# Fitting a minibinder to a Flavobacterium two-component regulator

The surface this binder covers combines strands bearing mostly hydrophobic side chains with loops that mix polar, charged and nonpolar residues. It belongs to a Flavobacterium two-component regulator with a propeller domain, and the sequence used may be only one domain of that protein.

Target sequence: MKPFFSISFLLLVQILFGQNPYFNKIDKSQGLLTNSVYDIFQDKNDFMWFATEKGLCRFNGYSFRYFSLEGMTLKAGSCIQQDTFGRIWYENFDGYLYYVENNQLKKLNQNKSVGYFKFGFIKDQLYIINNNTVDVYDVKNLHLKKE

Starting binder, 94 residues: GPKPLIYLGGDTYLLMIRKDQKDDTYTVDDDDPKIDIKVDPEKGKTTLTLTGFKDVKLVNKKYADKVTIVTKDGKTTVTIKDKVSTPAFLLTKS

Backbone model:
């Protein structure tokens, strides 16, 4: 840290003079709880989605909403995608795939994927590729089609 | 109120243009990077003048044919020809 003039004086000046109006327009505390953003996606309704260290977040131009589920192993994730029914999907970094439906976060897989996995949508099917396996789900009902 | 500019960490910001967007001006910090938004409702056009940003990228490529981005001498002009759209841009401060 710098000498006693550097840090302590700057903090005192900020307290005494308050906030600059321009700083209020770009306040980091306005919604995102973290500077660690791993993916950004704009959905079909033009809502913005952020995959962050603190979880999946939706922004409508006015306010932010974080989505979480009790028992999540890790909120940090990436790879935001949207299916044909409008659900928003992302994978956490611990091998689980989550989706938002009816404003609620839900988990697809009960057992985490081992190793590096990817997922994607082709027509009405969700493909999860995990090492040497491919799981295929029906997008409409989210039932596994191939065991 | 509306929050068209969101800090994402490092030197990166998100600018979201809303359907009800009006003329507006923002400064990012004391180094005076500037964002100027001009809406022309008669022509269905919105023009962004972005000073002090080294990179400007359109987030959703579905808007690519309605958005023109031109950068010259540290100033980027973005023209949006779609009054019903809500494009978003990643801005990297110089």
């Amino acid at each position: 840290m710098k000498p006693f003039f550097s840090i302590s004086f700057l903090l005192l000046v900020q307290i005494l003079f308050g906030q600059n109006p321009y700083f209020n327009k770009i306040d980091k505390s306005q919604g995102l709880l973290t500077n660690s953003v791993y993916d950004i996606f704009q959905d079909k309704n033009d809502f913005m989605w952020f995959a962050t260290e603190k979880g999946l977040c939706r922004f409508n131009g006015y306010s932010f909403r974080y989505f979480s589920l009790e028992g999540m192993t890790l909120k940090a994730g990436s790879c935001i995608q949207q299916d044909t029914f409008g659900r928003i999907w992302y994978e956490n970094f611990d091998g689980y795939l989550y989706y938002v439906e009816n404003n609620q976060l839900k988990k697809l897989n009960q057992n985490k994927s081992v190793g590096y996995f990817k997922f994607g949508f082709i027509k009405d099917q969700l493909y999860i590729i995990n090492n040497n396996t491919v799981d295929v789900y029906d997008v409409k009902n989210l039932h596994l089609k191939k065991e | 109120g509306p929050k068209p500019l969101i800090y994402l960490g490092g030197d990166t910001y998100l600018l979201m243009i809303r359907k009800d967007q009006k003329d507006d001006t923002y400064t990012v910090d004391d180094d005076d990077p500037k964002i100027d938004i001009k809406v022309d409702p008669e022509k269905g056009k919105t023009t962004l003048t972005l000073t002090g940003f080294k990179d400007v990228k359109l987030v959703n490529k579905k808007y690519a044919d309605k958005v023109t981005i031109v950068t010259k001498d540290g100033k980027t002009t973005v023209t949006i020809k779609d009054k019903v759209s809500t494009p978003a841009f990643l801005l990297t401060k110089s």

All structures and binding outcomes here are computed predictions, with no experimental measurement behind them. Each variant is compared with the parent sequence, the best design so far, and its swaps carry forward only if it becomes the new parent.

## The hydrophobic face of the sheet

What L8W and L14F produce together is weaker predicted binding. In the parent, binder Leu8 rests against target Ile40 and Phe50, and binder Leu14, on the second strand, against target Met48 and Phe50. The variant cannot be placed reliably on the target. The rings may be too bulky, though neither can be blamed separately.

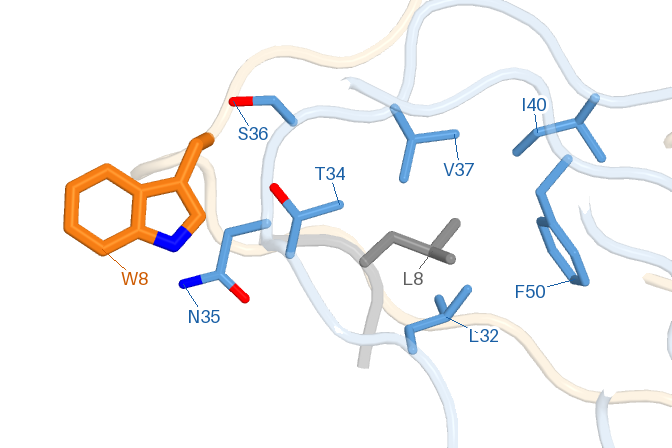
L8W laid onto the parent's pose near target Val37, Ile40 and Phe50, with the old side chain gray, the new one orange and target residues blue. These views use one predicted model apiece and draw its polar contacts as dashes; the text goes by what most predictions agree on, which may be fewer bonds.

L8F alone is expected to weaken binding. The phenylalanine keeps target Ile40 and reaches Val37 but loses Phe50. The binder shifts, and its Lys62 gains a hydrogen bond to the backbone of target Lys44. Branched leucine probably fits this spot better than a flat, rigid ring.

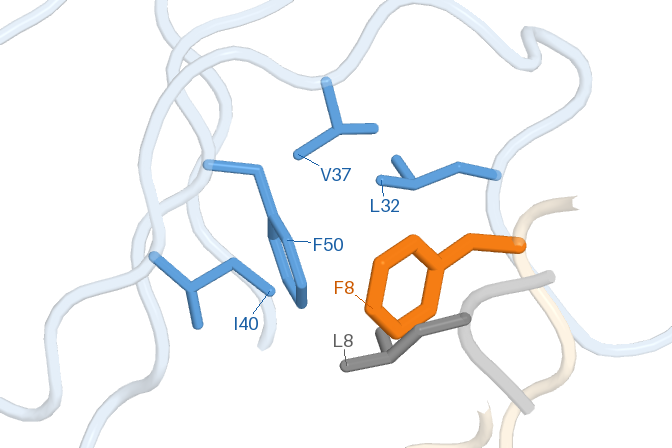
L8F with target Leu32, Val37, Ile40 and Phe50.

## The first strand and surrounding loops

With D20R and D29N, the binder is predicted to engage the target less readily. Binder Asp20 hydrogen-bonds to target Tyr62, whereas arginine finds no lasting partner. Binder position 29, previously free, now grazes target Lys25. The pose moves and binder Arg18 also leaves that tyrosine. Both loop swaps remove a negative charge, and their effects cannot be separated.

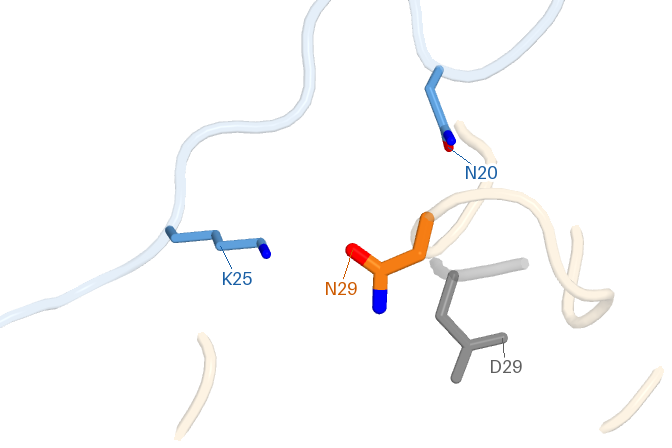
D29N near target Asn20 and Lys25, with the parent laid onto the variant's pose.

L5A with Y7L produces weaker modelled binding. These first-strand positions still touch target Ile26 and Lys28, respectively, and binder Leu7 adds a backbone hydrogen bond with target Leu32. However, binder Arg18 and Asp20 both lose target Tyr62. The smaller side chains may also bury less surface.

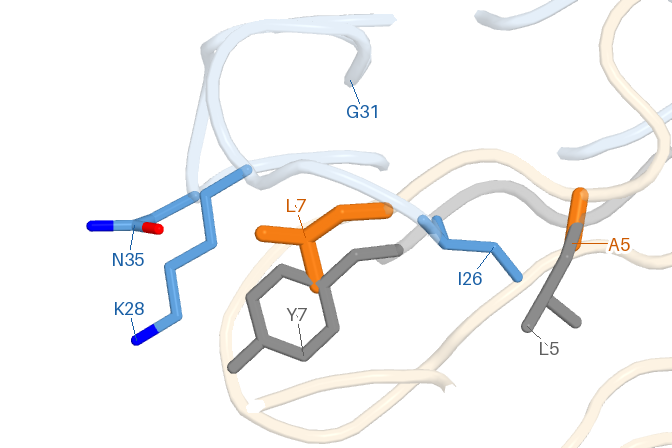
Y7L and L5A with target Ile26, Lys28, Gly31 and Asn35.

D20G is expected to improve binding, and this variant becomes the parent sequence. Binder positions 18 and 20 both give up target Tyr62, but contacts appear elsewhere: binder Pro2 meets target Gly61, binder Leu8 meets target Leu32, and binder Tyr7 forms a backbone hydrogen bond with that same target leucine. Glycine's flexibility may let the first strand settle more closely. Losing the loop's contacts with the tyrosine is therefore unlikely to explain the earlier setbacks by itself.

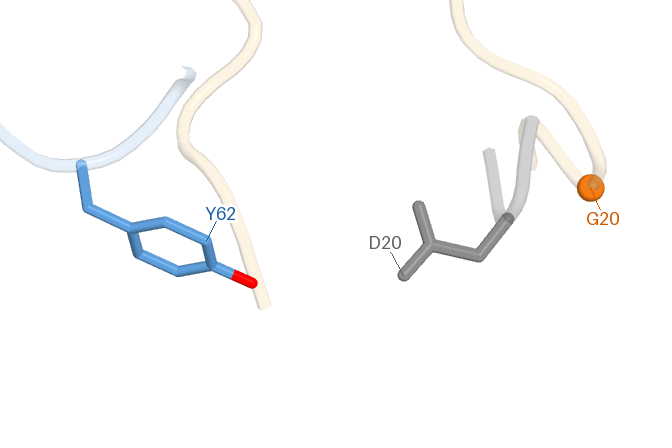
D20G with target Tyr62.

Carrying I6M and T25M, the binder is predicted to bind less readily. Binder Met6 keeps target Phe59 and Phe64 and adds Phe50. On the third strand, binder Met25 retains backbone pairing with target Asn24 but loses threonine's other hydrogen bond there and its packing against target Phe23. Binder Pro2 and Met16 also lose target Gly61 and Phe59, respectively. Both swaps remove beta-branched residues, which generally favor strands, so the sheet may be less well supported.

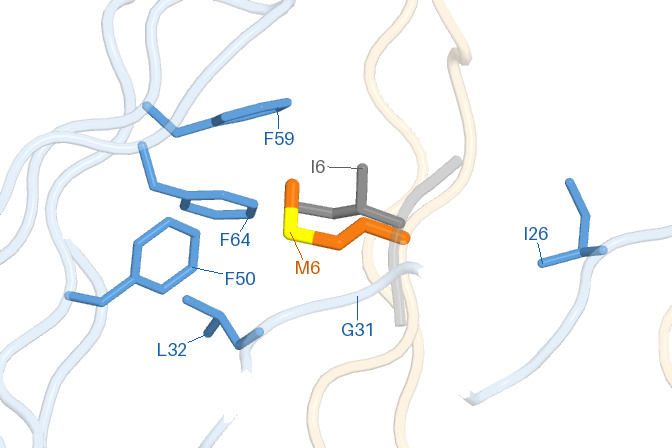
I6M with target Phe50, Phe59 and Phe64.

What I6V and T12R produce is tighter predicted binding, and both enter the parent sequence. Valine, still beta-branched, touches target Phe59 and Phe64 just as isoleucine does. Binder Arg12 brushes target Val37, where threonine has no stable contact. These small differences do not explain the gain or show which swap supplies it.

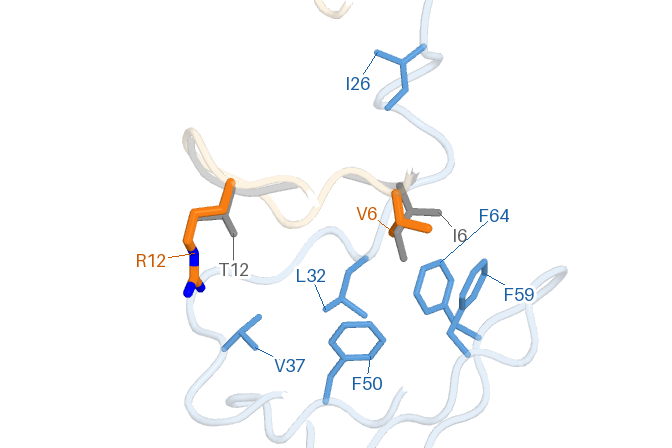
I6V and T12R with target Val37, Phe59 and Phe64.

## The rim of the interface

P4S with N60D is expected to improve binding, giving a new parent sequence. Neither proline nor serine at binder position 4 holds on to the target, and in another loop Asp60 only skims target Gln42, against which the asparagine packs. The contacts offer no clear reason for the improvement.

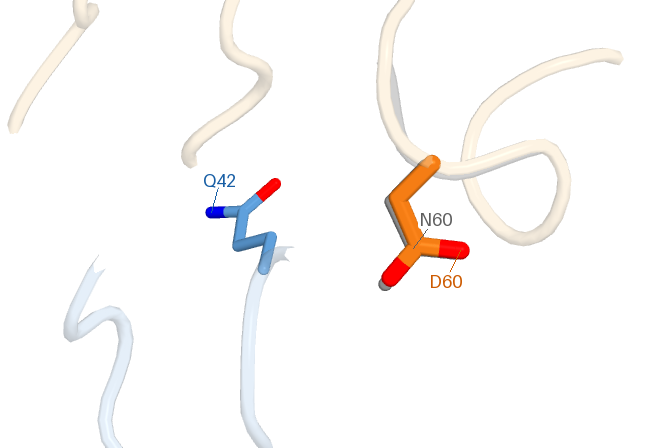
N60D with target Gln42.

Given K3H and L5M, the modelled binder attaches less readily. Binder Lys3 hydrogen-bonds to target Gln30, lies against Phe59 and pairs with the backbone of Gly61. Histidine loses all of this, and neighboring binder Pro2 releases target Gly61 and Tyr62. Since binder Met5 still meets target Ile26, losing the long, flexible lysine is the likelier cause, although it is not tested alone.

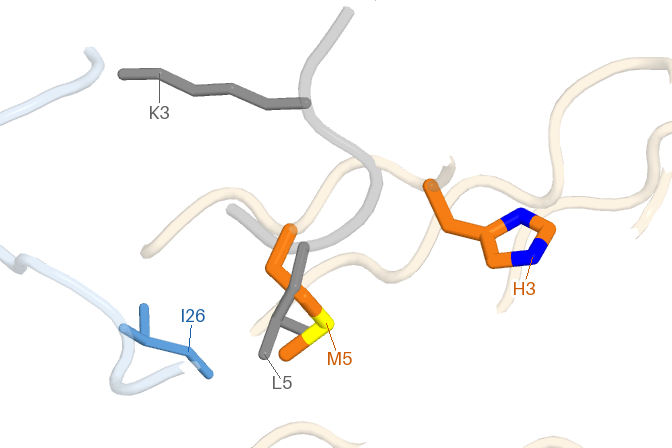
K3H and L5M with target Ile26, the parent laid onto the variant's pose.

## The second strand and neighboring contacts

R12L produces essentially unaltered predicted binding, so the parent keeps arginine. Leucine loses the faint contact with target Val37, which suggests that neither this contact nor the positive charge contributes much.

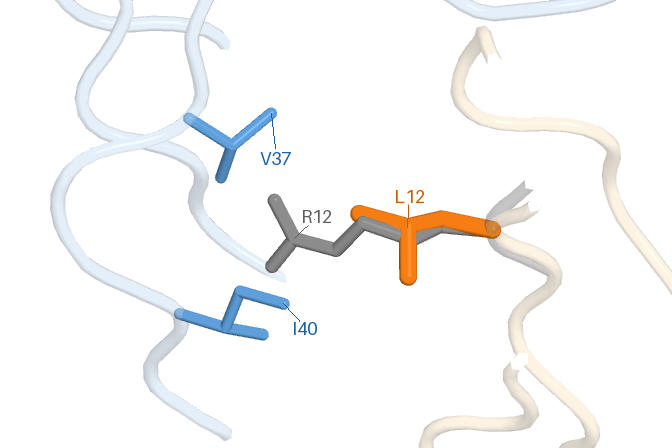
R12L with target Val37 and Ile40.

L14R with D30Y is expected to weaken binding greatly. In the parent, binder Leu14 sits against target Met48 and Phe50, and binder Asp30 forms a salt bridge with target Lys25. No dependable pose emerges for the variant. Putting a charge against a hydrophobic patch and removing an ion pair could each be costly.

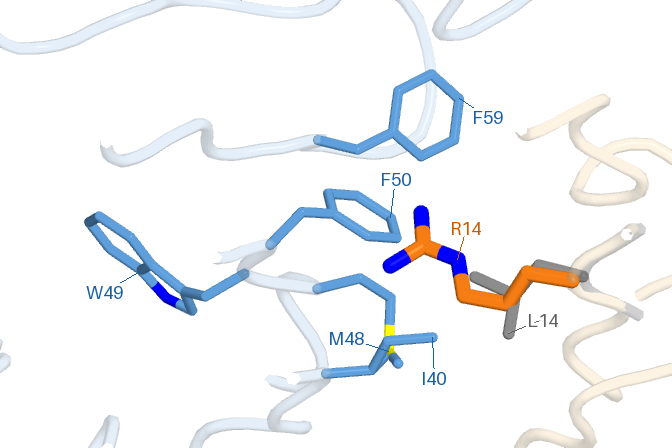
L14R laid onto the parent's pose near target Met48, Phe50 and Phe59.

With L5W and V28I, the binder is predicted to bind much as before, and neither swap is kept. Both positions still contact target Ile26, and the tryptophan also reaches target Asp27. Binder Val6 gains target Phe50, and binder Tyr26 gains target Ile26. Extra contacts do not necessarily make a better design.

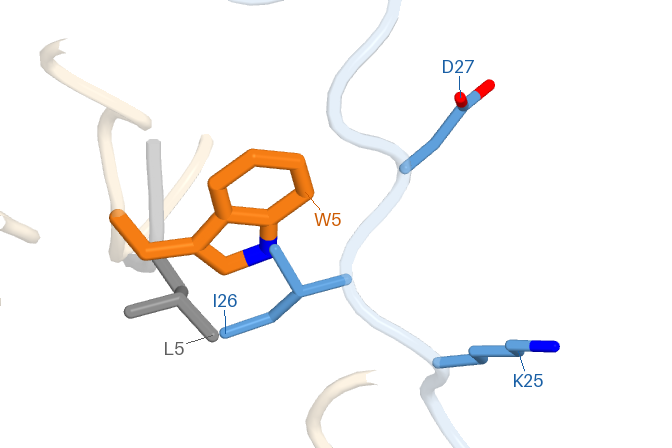
L5W with target Lys25, Ile26 and Asp27.

## The amino terminus and the sheet

What G1R and P2L produce is about the same computed binding, leaving the parent unchanged. Binder Leu2 covers target Gly61 and Tyr62 as proline does, while binder Arg1 grazes both and glycine only the tyrosine. This end of the chain appears tolerant.

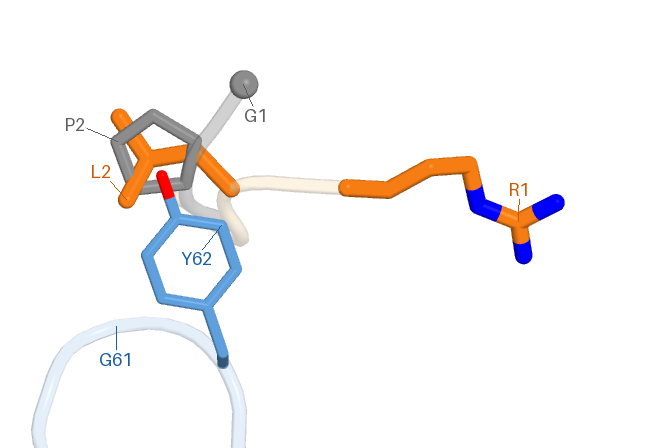
P2L and G1R with target Gly61 and Tyr62.

Y13F with K34M is expected to leave binding roughly as is, and the parent stands. Binder Phe13 still lies against target Ile26 and Lys28 but lacks tyrosine's hydrogen bond to that lysine. Binder Met34 packs against target Phe23, which its predecessor only brushes. The changes may both be minor, or may offset each other.

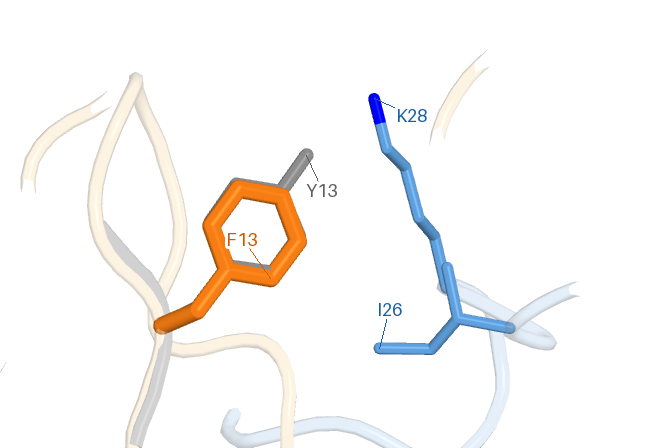
Y13F with target Ile26 and Lys28.

Bearing G1W and L8W, the binder is predicted to bind far less readily. Binder Trp1, like glycine, scarcely reaches target Tyr62. Binder Trp8 keeps target Leu32 but trades Phe50 for Val37 and Ile40, and binder Tyr13 loses its packing against target Ile26 and Lys28. The resemblance to L8F points to the ring at position 8, though G1W may contribute.

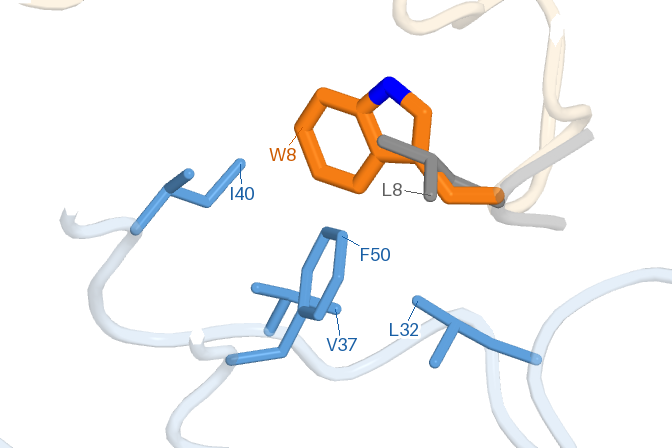
L8W with target Leu32, Val37, Ile40 and Phe50.

## The whole interface

The best design carries P4S, I6V, T12R, D20G and N60D. It is predicted to bind far better than the starting binder, through a confidently modelled interface.

Final sequence: GPKSLVYLGGDRYLLMIRKGQKDDTYTVDDDDPKIDIKVDPEKGKTTLTLTGFKDVKLVDKKYADKVTIVTKDGKTTVTIKDKVSTPAFLLTKS

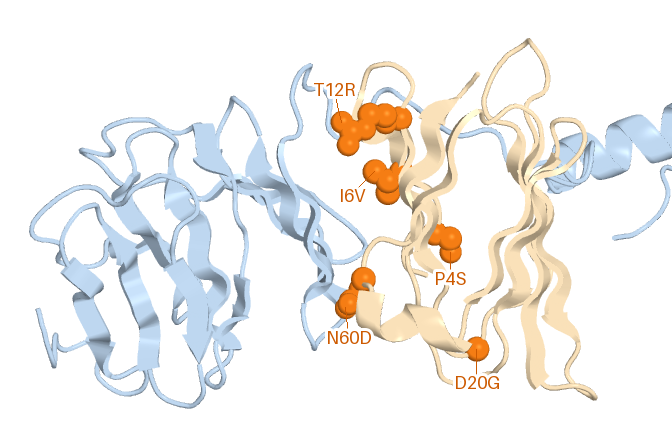
The final complex, with the target pale blue, the binder pale orange and side chains that differ from the start as orange spheres.

The predictions favor moderately sized nonpolar side chains at the center: binder Val6 against target Phe59 and Phe64, binder Leu8 against target Leu32 and Phe50, and binder Leu14 and Met16 around target Met48. Backbone hydrogen bonds join binder Tyr7 to target Leu32, and binder Thr25 and Thr27 to the target loop containing Asn24 and Ile26.

Around this center, the favored binder keeps Lys3 for target Gln30, an aromatic ring at position 13, acidic Asp29 and Asp30 opposite target Lys28 and Lys25, and glycine at position 20. Binder positions 1, 2 and 12 appear more permissive. The predictions argue against aromatic rings at position 8 and, on the less certain evidence of paired swaps, against a charge at position 14 or the loss of binder Lys3, Thr25 or Asp30.